# Shaping a minibinder against RecX

The site on RecX, a regulatory protein from a Clostridia bacterium, mixes aromatic and aliphatic side chains on helices with polar and charged groups, some on a neighbouring loop. A binder has to cover the greasy parts while leaving the polar groups with either water or a suitable partner.

Target sequence: MTELNKKALSYALTLLGRKRYAKNQLEQKLRNRGFPEEDVKAVILYCEERNYLNDGEFARFWIEDRIRFKPMGRRRLRSELLQQGIREEIINQVLDELLPEEQELLLAKNAVRAKLTKLQSQGVNQYKLFNFLLRRGFSPEIIRRSIYELGIDFSEVNQT

Starting 64-residue minibinder: MSLLERLFRNRTFLAFLEFLIGFAEAKGRSSANFPFEGRVYKLSVKKVGRRYEIEITDETAALQ

Here is the predicted structure of the unmutated complex.
Amino acid sequence: MTELNKKALSYALTLLGRKRYAKNQLEQKLRNRGFPEEDVKAVILYCEERNYLNDGEFARFWIEDRIRFKPMGRRRLRSELLQQGIREEIINQVLDELLPEEQELLLAKNAVRAKLTKLQSQGVNQYKLFNFLLRRGFSPEIIRRSIYELGIDFSEVNQT
Amino acid sequence: MSLLERLFRNRTFLAFLEFLIGFAEAKGRSSANFPFEGRVYKLSVKKVGRRYEIEITDETAALQ
Repeated sequence: MTELNKKALSYALTLLGRKRYAKNQLEQKLRNRGFPEEDVKAVILYCEERNYLNDGEFARFWIEDRIRFKPMGRRRLRSELLQQGIREEIINQVLDELLPEEQELLLAKNAVRAKLTKLQSQGVNQYKLFNFLLRRGFSPEIIRRSIYELGIDFSEVNQT
Repeated sequence: MSLLERLFRNRTFLAFLEFLIGFAEAKGRSSANFPFEGRVYKLSVKKVGRRYEIEITDETAALQ
């Protein structure tokens, strides 16, 4: 058993004291600082064992933060969390907990309302609204349901 | 490659078509314009029994 590198651990704990990190992000920070791979792995294991590092908690924070400031669908949140190096199993579990279908629909409705306000100055069309929500990560079914349940009718917008 | 082949390989088109089919299921029919390769196509979907009829027409000149 090699001793834990005190400089690597000190650096890791300093970073974790400032913000949340995904496992792979902290690994990259330690590698970029120049620590040997064996020291990086040992420090990561130390932090995981003491729950200083937890990808499930990272994913929950990520989703809650994104939902609070900007409506987003499950597809985009999954893509973002995959890019952070979070395992798909963890992502699926957290999304099912925090963003079941009816909660995702509520976010989609909020996004529709906000986009319609902006589109009034530029002309509203069905494709622009659809594509906006599709890029936000909502499925075609969720987009359709949100528009339908809000009572929005594009027939008058398309006539002139 | 034909227009139809290019359209049906476009993921956004497939997603938009799915969206319009959902409205056709609920209301019997749906239509909307879809921009593609510098032109504007009108997509019209009509529910006929258990299937859907899809019509795609180039509306670019009509919108100029």

Every complex described here was modelled, and the binding outcomes are predictions from those models, not measurements.

At the start, the binder's second helix lay across target Gln126, Tyr127, Phe130, Leu134, Pro140, Ile143, Arg144, Ile147 and Tyr148, and its first strand ran past Gln126 and Tyr127. Each step was made on the running best and compared with it.

## 1. Ala15→Met

Ala15→Met, in the binder's second helix, was predicted to be damaging. Alanine had packed against target Phe130 and Leu134. Methionine kept Leu134 and reached Pro140 but lost Phe130, so the longer, flexible chain may have traded a close fit for a looser one.

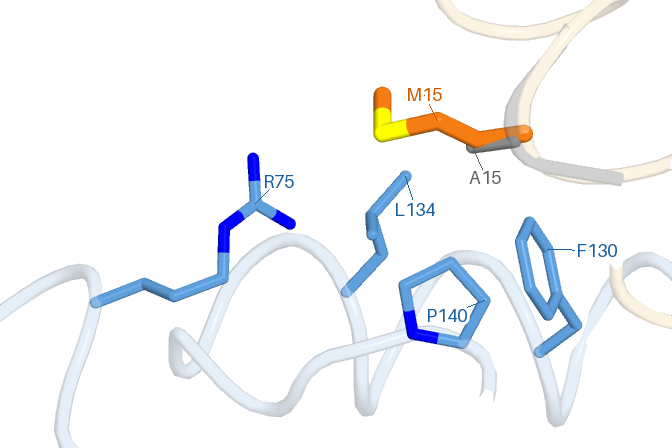
Ala15→Met beside target Arg75, Phe130, Leu134 and Pro140, with the old side chain in gray, the new one in orange and target residues in blue. These views use one predicted model apiece and draw its polar contacts as dashes; the text counts only contacts that most of the models share.

## 2. Ala15→Phe + Lys27→Arg

Ala15→Phe + Lys27→Arg, both in the second helix, left computed binding about level. Phenylalanine retained target Phe130 and Leu134 and added Arg75 and Pro140. Arginine stayed against target Tyr148, hydrogen-bonded to the Ile152 backbone and formed a salt bridge with Asp153. The extra contacts brought no net gain, and the starting design remained the running best.

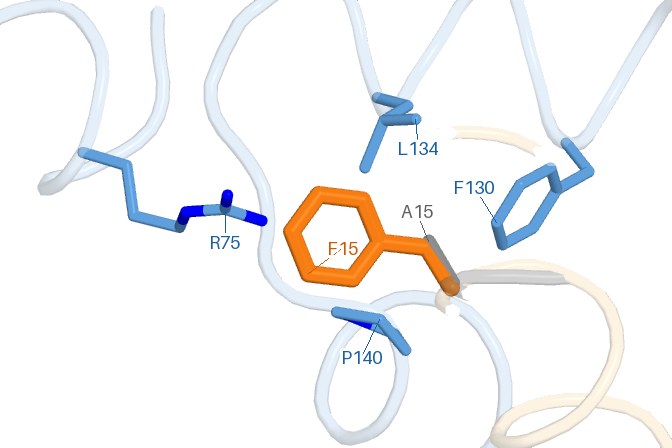
Ala15→Phe with target Arg75, Phe130, Leu134 and Pro140.

## 3. Phe16→Tyr

With Phe16→Tyr, also in the second helix, the design was expected to be a weaker binder. The ring still lay against target Tyr127 and Phe130, and it gained packing and a hydrogen bond with Gln126. The contacts do not explain the loss, though stripping water from the hydroxyl may have cost more than the bond returned.

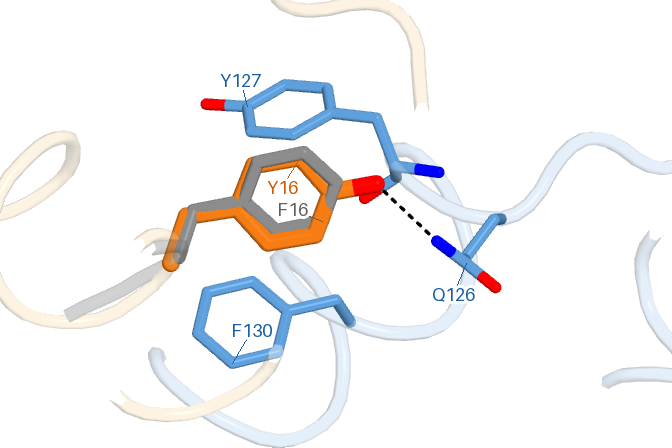
Phe16→Tyr with target Gln126, Tyr127 and Phe130.

## 4. Ala15→Lys + Lys27→Phe

The calculation strongly disfavored Ala15→Lys + Lys27→Phe. The binder could not be placed reliably, so the new contacts were unknown. A charge beside target Phe130 and Leu134 could be costly, but the ring replacing lysine near Tyr148 might also have contributed.

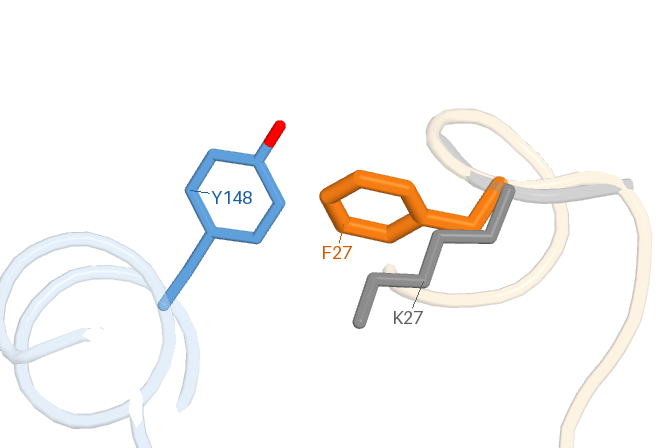
Lys27→Phe near target Tyr148, with the variant laid onto the earlier design's pose.

## 5. Phe16→His

Phe16→His sent computed binding sharply down, and no dependable arrangement of the complex emerged. Histidine is smaller and more polar than the phenylalanine that had rested on target Tyr127 and Phe130. Together with step 3, this suggested that the spot suits a nonpolar ring.

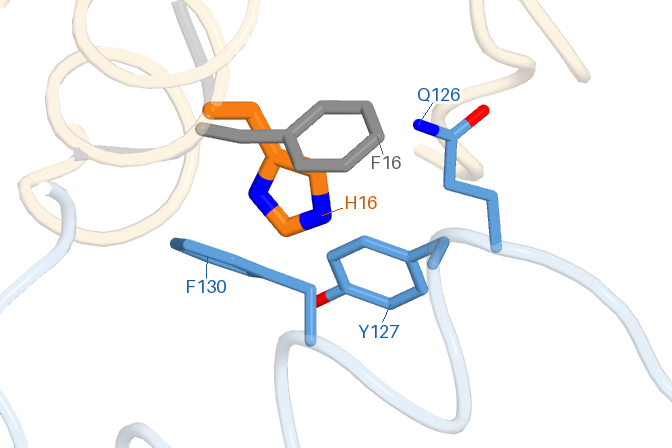
Phe16→His, overlaid on the earlier pose, with target Gln126, Tyr127 and Phe130.

## 6. Glu18→Trp + Phe19→Glu

Glu18→Trp + Phe19→Glu, neighbours in the second helix, made the design far less likely to bind, by the model. Its position on the target became uncertain. Glu18 had touched target Pro140, while Phe19 had nestled among Gln126, Phe130, Ile143, Arg144 and Ile147. A carboxylate in that largely greasy hollow was a plausible cause, although the bulky tryptophan could not be excluded.

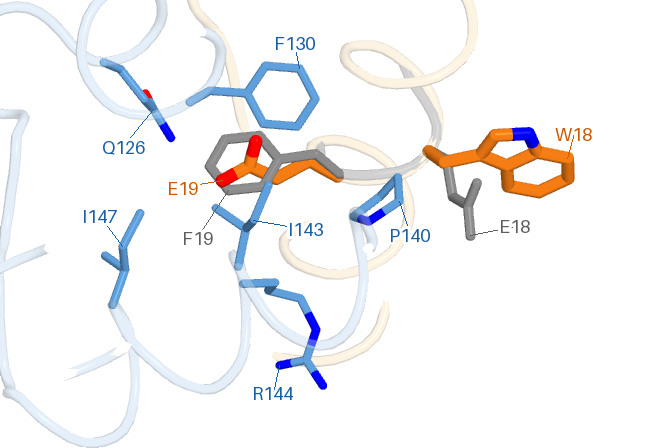
Glu18→Trp + Phe19→Glu, overlaid on the earlier pose, with target Gln126, Phe130, Pro140, Ile143, Arg144 and Ile147.

## 7. Lys27→Met

Lys27→Met was predicted to be tolerated, with no clear gain. Lysine had leaned on target Tyr148, whereas methionine found no lasting partner. Neither that contact nor the positive charge appeared essential, and the running best was unchanged.

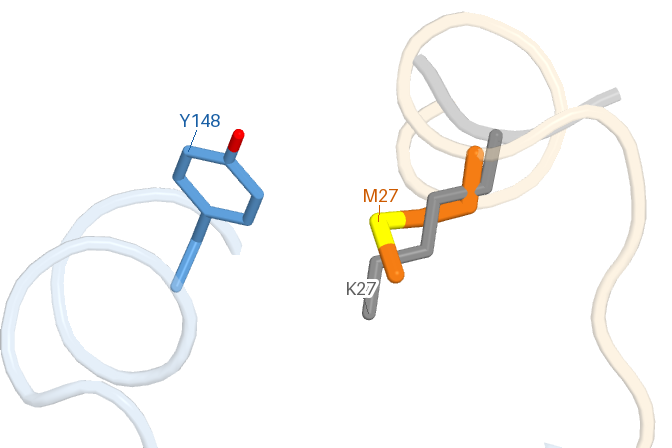
Lys27→Met near target Tyr148.

## 8. Ala26→Glu + Ser44→Val

Ala26→Glu + Ser44→Val was predicted to be advantageous. In the second helix, alanine had only grazed target Tyr148, while glutamate formed a salt bridge with Arg144. Position 44, on the second strand, stayed clear of the target, though valine generally suits strands and might have steadied the fold. Neither mutation was tested alone, so the credit could not be divided. Both were carried forward in the new running best.

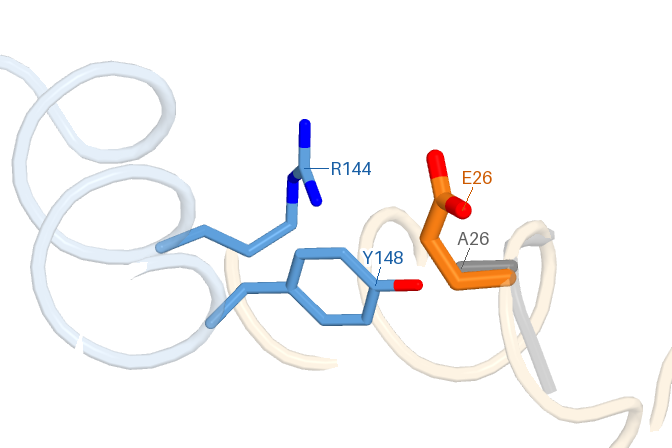
Ala26→Glu with target Arg144 and Tyr148.

## 9. Phe19→Met + Phe23→Ile

Computed binding fell steeply with Phe19→Met + Phe23→Ile, and the model settled on no trustworthy placement. Phe19 had filled the hollow by target Phe130, Ile143 and Ile147, and Phe23, one helical turn along, had rested on Arg144. Both replacements were hydrophobic, which suggested that ring shape or size mattered at one or both positions.

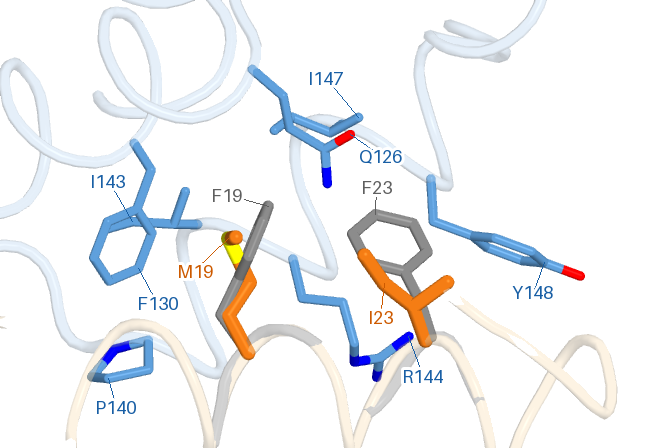
Phe19→Met + Phe23→Ile, overlaid on the earlier pose, with target Gln126, Phe130, Pro140, Ile143, Arg144, Ile147 and Tyr148.

## 10. Glu26→Arg + Lys27→Ser

Glu26→Arg + Lys27→Ser gave a design expected to be a much weaker binder, with no reliable pose. The acid paired with target Arg144 had become a like charge, which could repel it. Lys27 had only brushed target Tyr148 and Asp153, making the charge reversal the likelier, though unproven, cause.

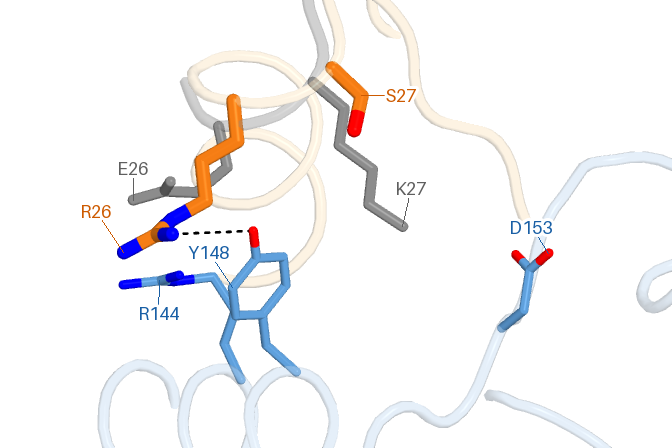
Glu26→Arg + Lys27→Ser with target Arg144, Tyr148 and Asp153.

## 11. Glu18→Ser + Asn33→Lys

Glu18→Ser + Asn33→Lys was heavily disfavored by the calculation. Serine kept only a faint touch on target Pro140, where glutamate had packed. On the first strand, lysine skimmed target Tyr127 as asparagine had, and elsewhere binder Lys27 regained its packing on Tyr148. These small shifts did not account for so large a loss. The pair also made the binder more positive, which might sit poorly near the target's arginines.

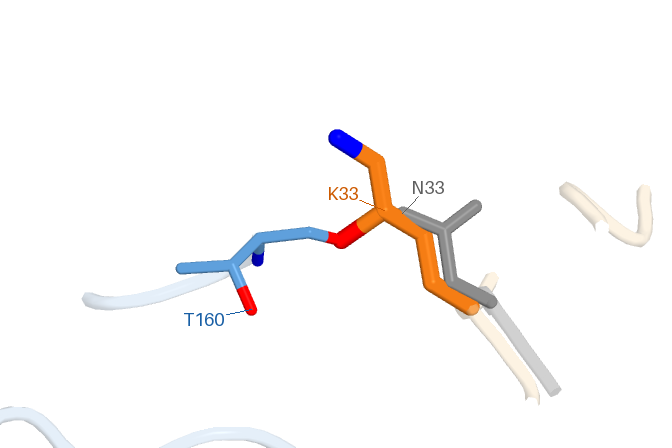
Asn33→Lys near target Thr160.

## 12. Phe16→Leu + Glu26→Asn

By the model, Phe16→Leu + Glu26→Asn was much less likely to bind, and its placement was unresolved. Leucine removed the ring that had met target Tyr127 and Phe130, and asparagine removed the charge that had paired with Arg144. Either loss could have mattered.

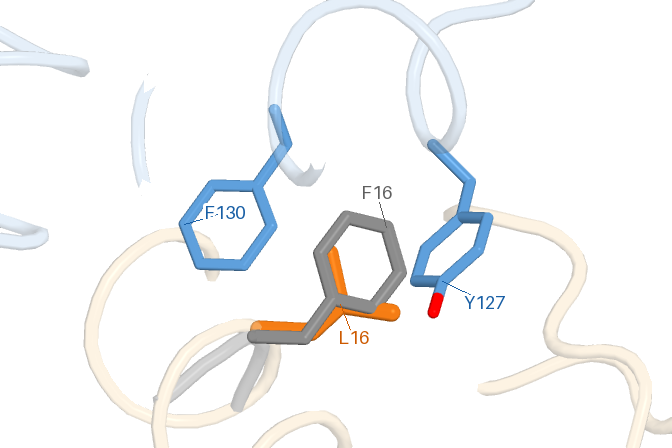
Phe16→Leu, overlaid on the earlier pose, with target Tyr127 and Phe130.

## 13. Arg9→Ser

Arg9→Ser, in the first helix, made little difference to computed binding. Neither side chain held a contact with the target, consistent with a position outside the interface. The running best kept arginine.

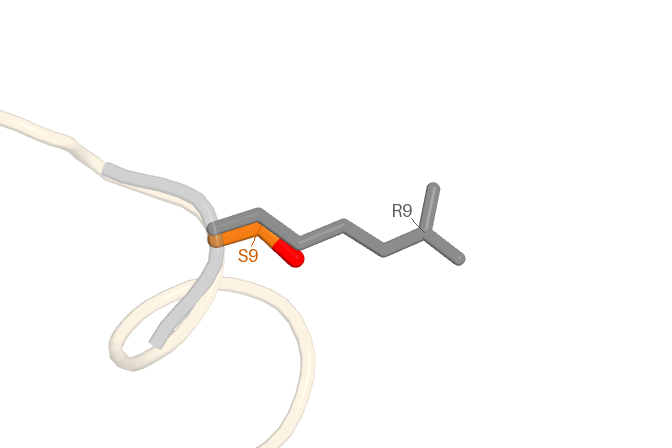
Arg9→Ser, with no target residue close enough to be drawn.

## 14. Glu26→Asp + Ala32→Ile

Glu26→Asp + Ala32→Ile was predicted to be severely damaging, and the complex could not be modelled with confidence. Aspartate preserved the charge but had less reach toward target Arg144, and it is less suited to helices. On the first strand, branched isoleucine may have crowded target Gln126, which alanine had just grazed. The two effects could not be separated.

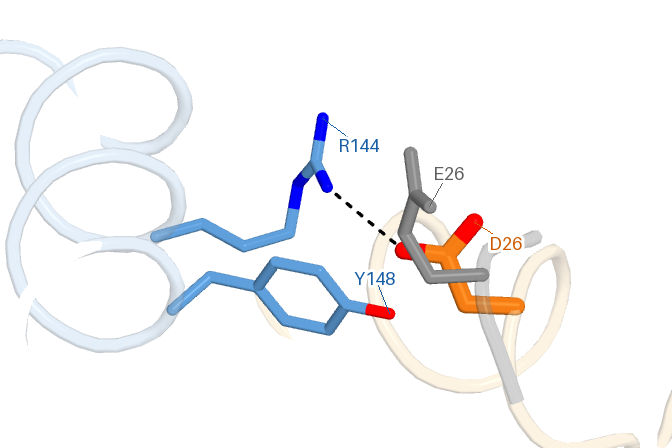
Glu26→Asp with target Arg144 and Tyr148.

## 15. Phe19→His + Phe23→Leu

After Phe19→His + Phe23→Leu, computed binding went far down. The binder adopted a different pose in which neither position kept a stable contact with the target. Losing the phenylalanines that had covered the Phe130 hollow and Arg144 of the target apparently removed an anchor for the helix.

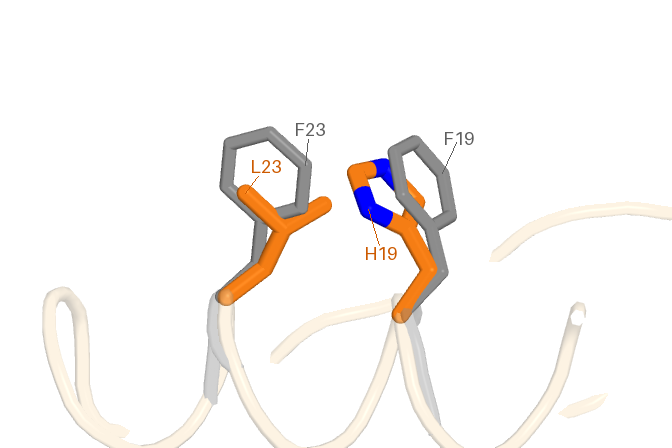
Phe19→His + Phe23→Leu, with the old binder laid onto the new pose and no target residue close enough to be drawn.

## 16. Leu7→Phe + Phe19→Tyr

The design carrying Leu7→Phe + Phe19→Tyr was expected to be a far weaker binder, and it had no well-defined pose. Leu7, in the first helix, had no persistent target contact, although a larger residue there could disturb the fold. Tyrosine added a hydroxyl to the ring that had been seated among target Phe130, Ile143 and Ile147.

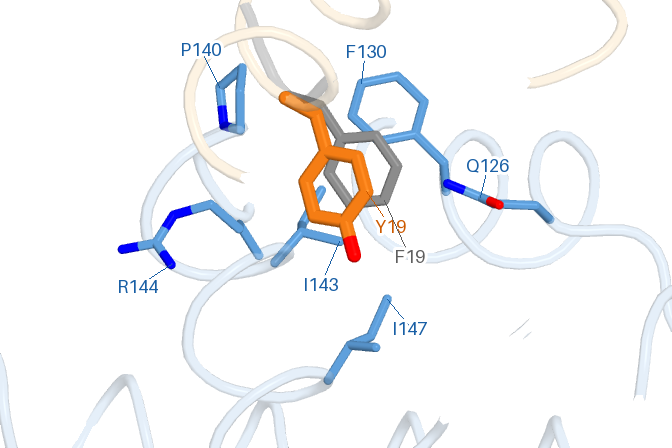
Phe19→Tyr, overlaid on the earlier pose, with target Gln126, Phe130, Pro140, Ile143, Arg144 and Ile147.

## 17. Phe19→Tyr

Phe19→Tyr alone was strongly disfavored by the calculation, which again could not position the binder securely. The added hydroxyl was therefore sufficient for a loss like that in step 16. The target's hollow probably had neither spare room nor a polar partner for it.

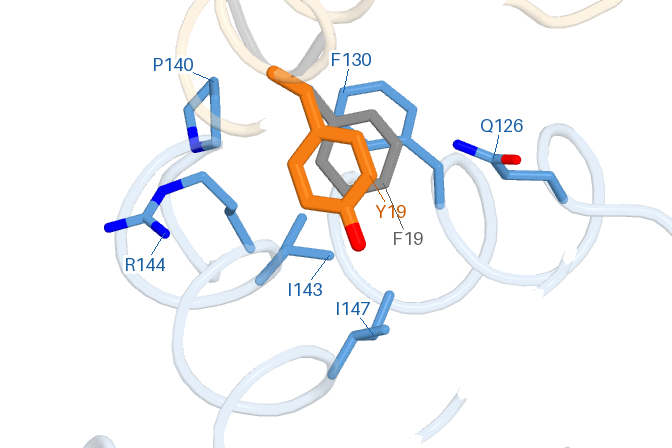
The single mutation Phe19→Tyr, overlaid on the earlier pose, with target Gln126, Phe130, Pro140, Ile143, Arg144 and Ile147.

## 18. Ala32→Gly

With Ala32→Gly, on the first strand, computed binding went up. Glycine kept alanine's light touch on target Gln126 and also brushed Val157, while binder Phe16 gained packing on Gln126. Removing the methyl group may have let the strand bend or settle closer to the target. This design became the running best.

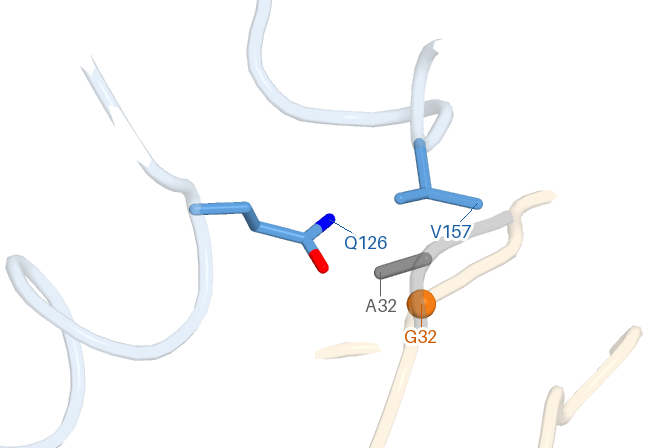
Ala32→Gly with target Gln126 and Val157.

## 19. Phe16→Tyr + Phe19→Tyr

Phe16→Tyr + Phe19→Tyr was predicted to be very damaging, leaving no credible pose. Both phenylalanines had packed on target Gln126 and Phe130, with Phe16 also on Tyr127 and Phe19 in the hollow. Each hydroxyl had already been disfavored alone, and the glycine at position 32 did not rescue the pair.

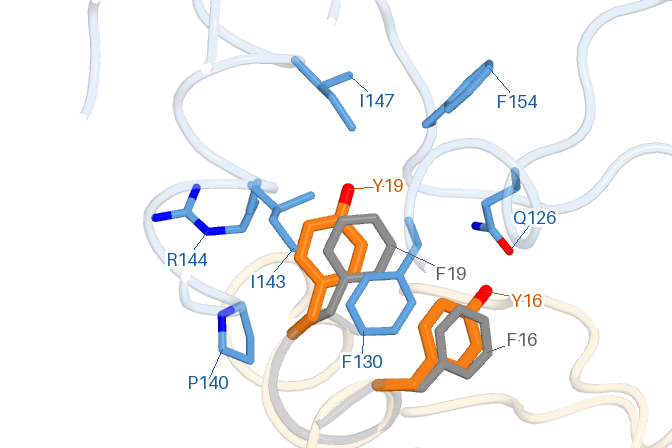
Phe16→Tyr + Phe19→Tyr, overlaid on the earlier pose, with target Gln126, Phe130, Pro140, Ile143, Arg144, Ile147 and Phe154.

## The final design

The best design overall came from step 18 and carried Ala26→Glu + Ala32→Gly + Ser44→Val. It was expected to be a stronger binder than the start, and its interface was modelled with confidence.

Final sequence: MSLLERLFRNRTFLAFLEFLIGFAEEKGRSSGNFPFEGRVYKLVVKKVGRRYEIEITDETAALQ

Its contacts extended onto the target's loop. Binder Phe23 packed on Phe154 and Ser155 as well as Arg144, while binder Lys27 and Arg29 formed salt bridges with Asp153 and Glu156, respectively. Binder Ser31 hydrogen-bonded to Gln126, Glu156 and the backbones of Ser155 and Val157.

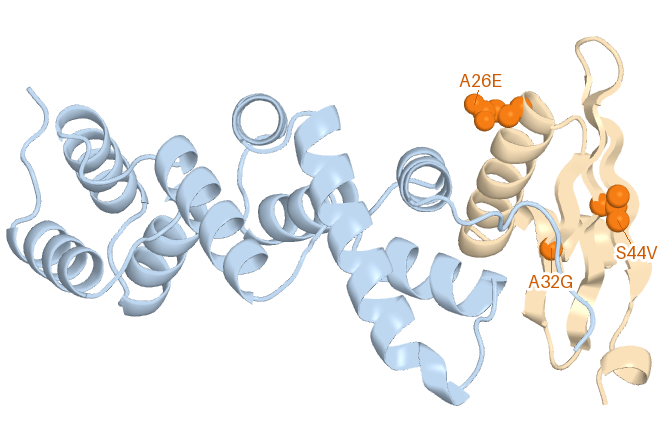
The whole final complex, with the target in pale blue, the binder in pale orange and side chains that differ from the start as orange spheres.

## What this target wants from a binder

The predictions favored a helix presenting nonpolar rings: Phe19 in the hollow by target Phe130, Ile143 and Ile147, and Phe16 against Tyr127 and Phe130. Binder Phe23 lay on target Arg144, though it was never changed alone. Binder Thr12, Phe34 and Pro35 also covered target Tyr127 but were not varied.

Around this core, the favored designs had alanine at binder position 15, glutamate at 18 beside target Pro140, and glutamate at 26 facing Arg144, although the evidence for both glutamates came from paired mutations. Glycine was preferred to alanine at 32, where the strand passed target Gln126. Positions 9 and 27 allowed some variation.

The calculations argued against polar rings at 16 or 19, even a single added hydroxyl, and against methionine at 15. Less directly, they warned against charge at 15 or 19, positive charge at 26 and bulk at 32. Additional contacts alone did not ensure better predicted binding.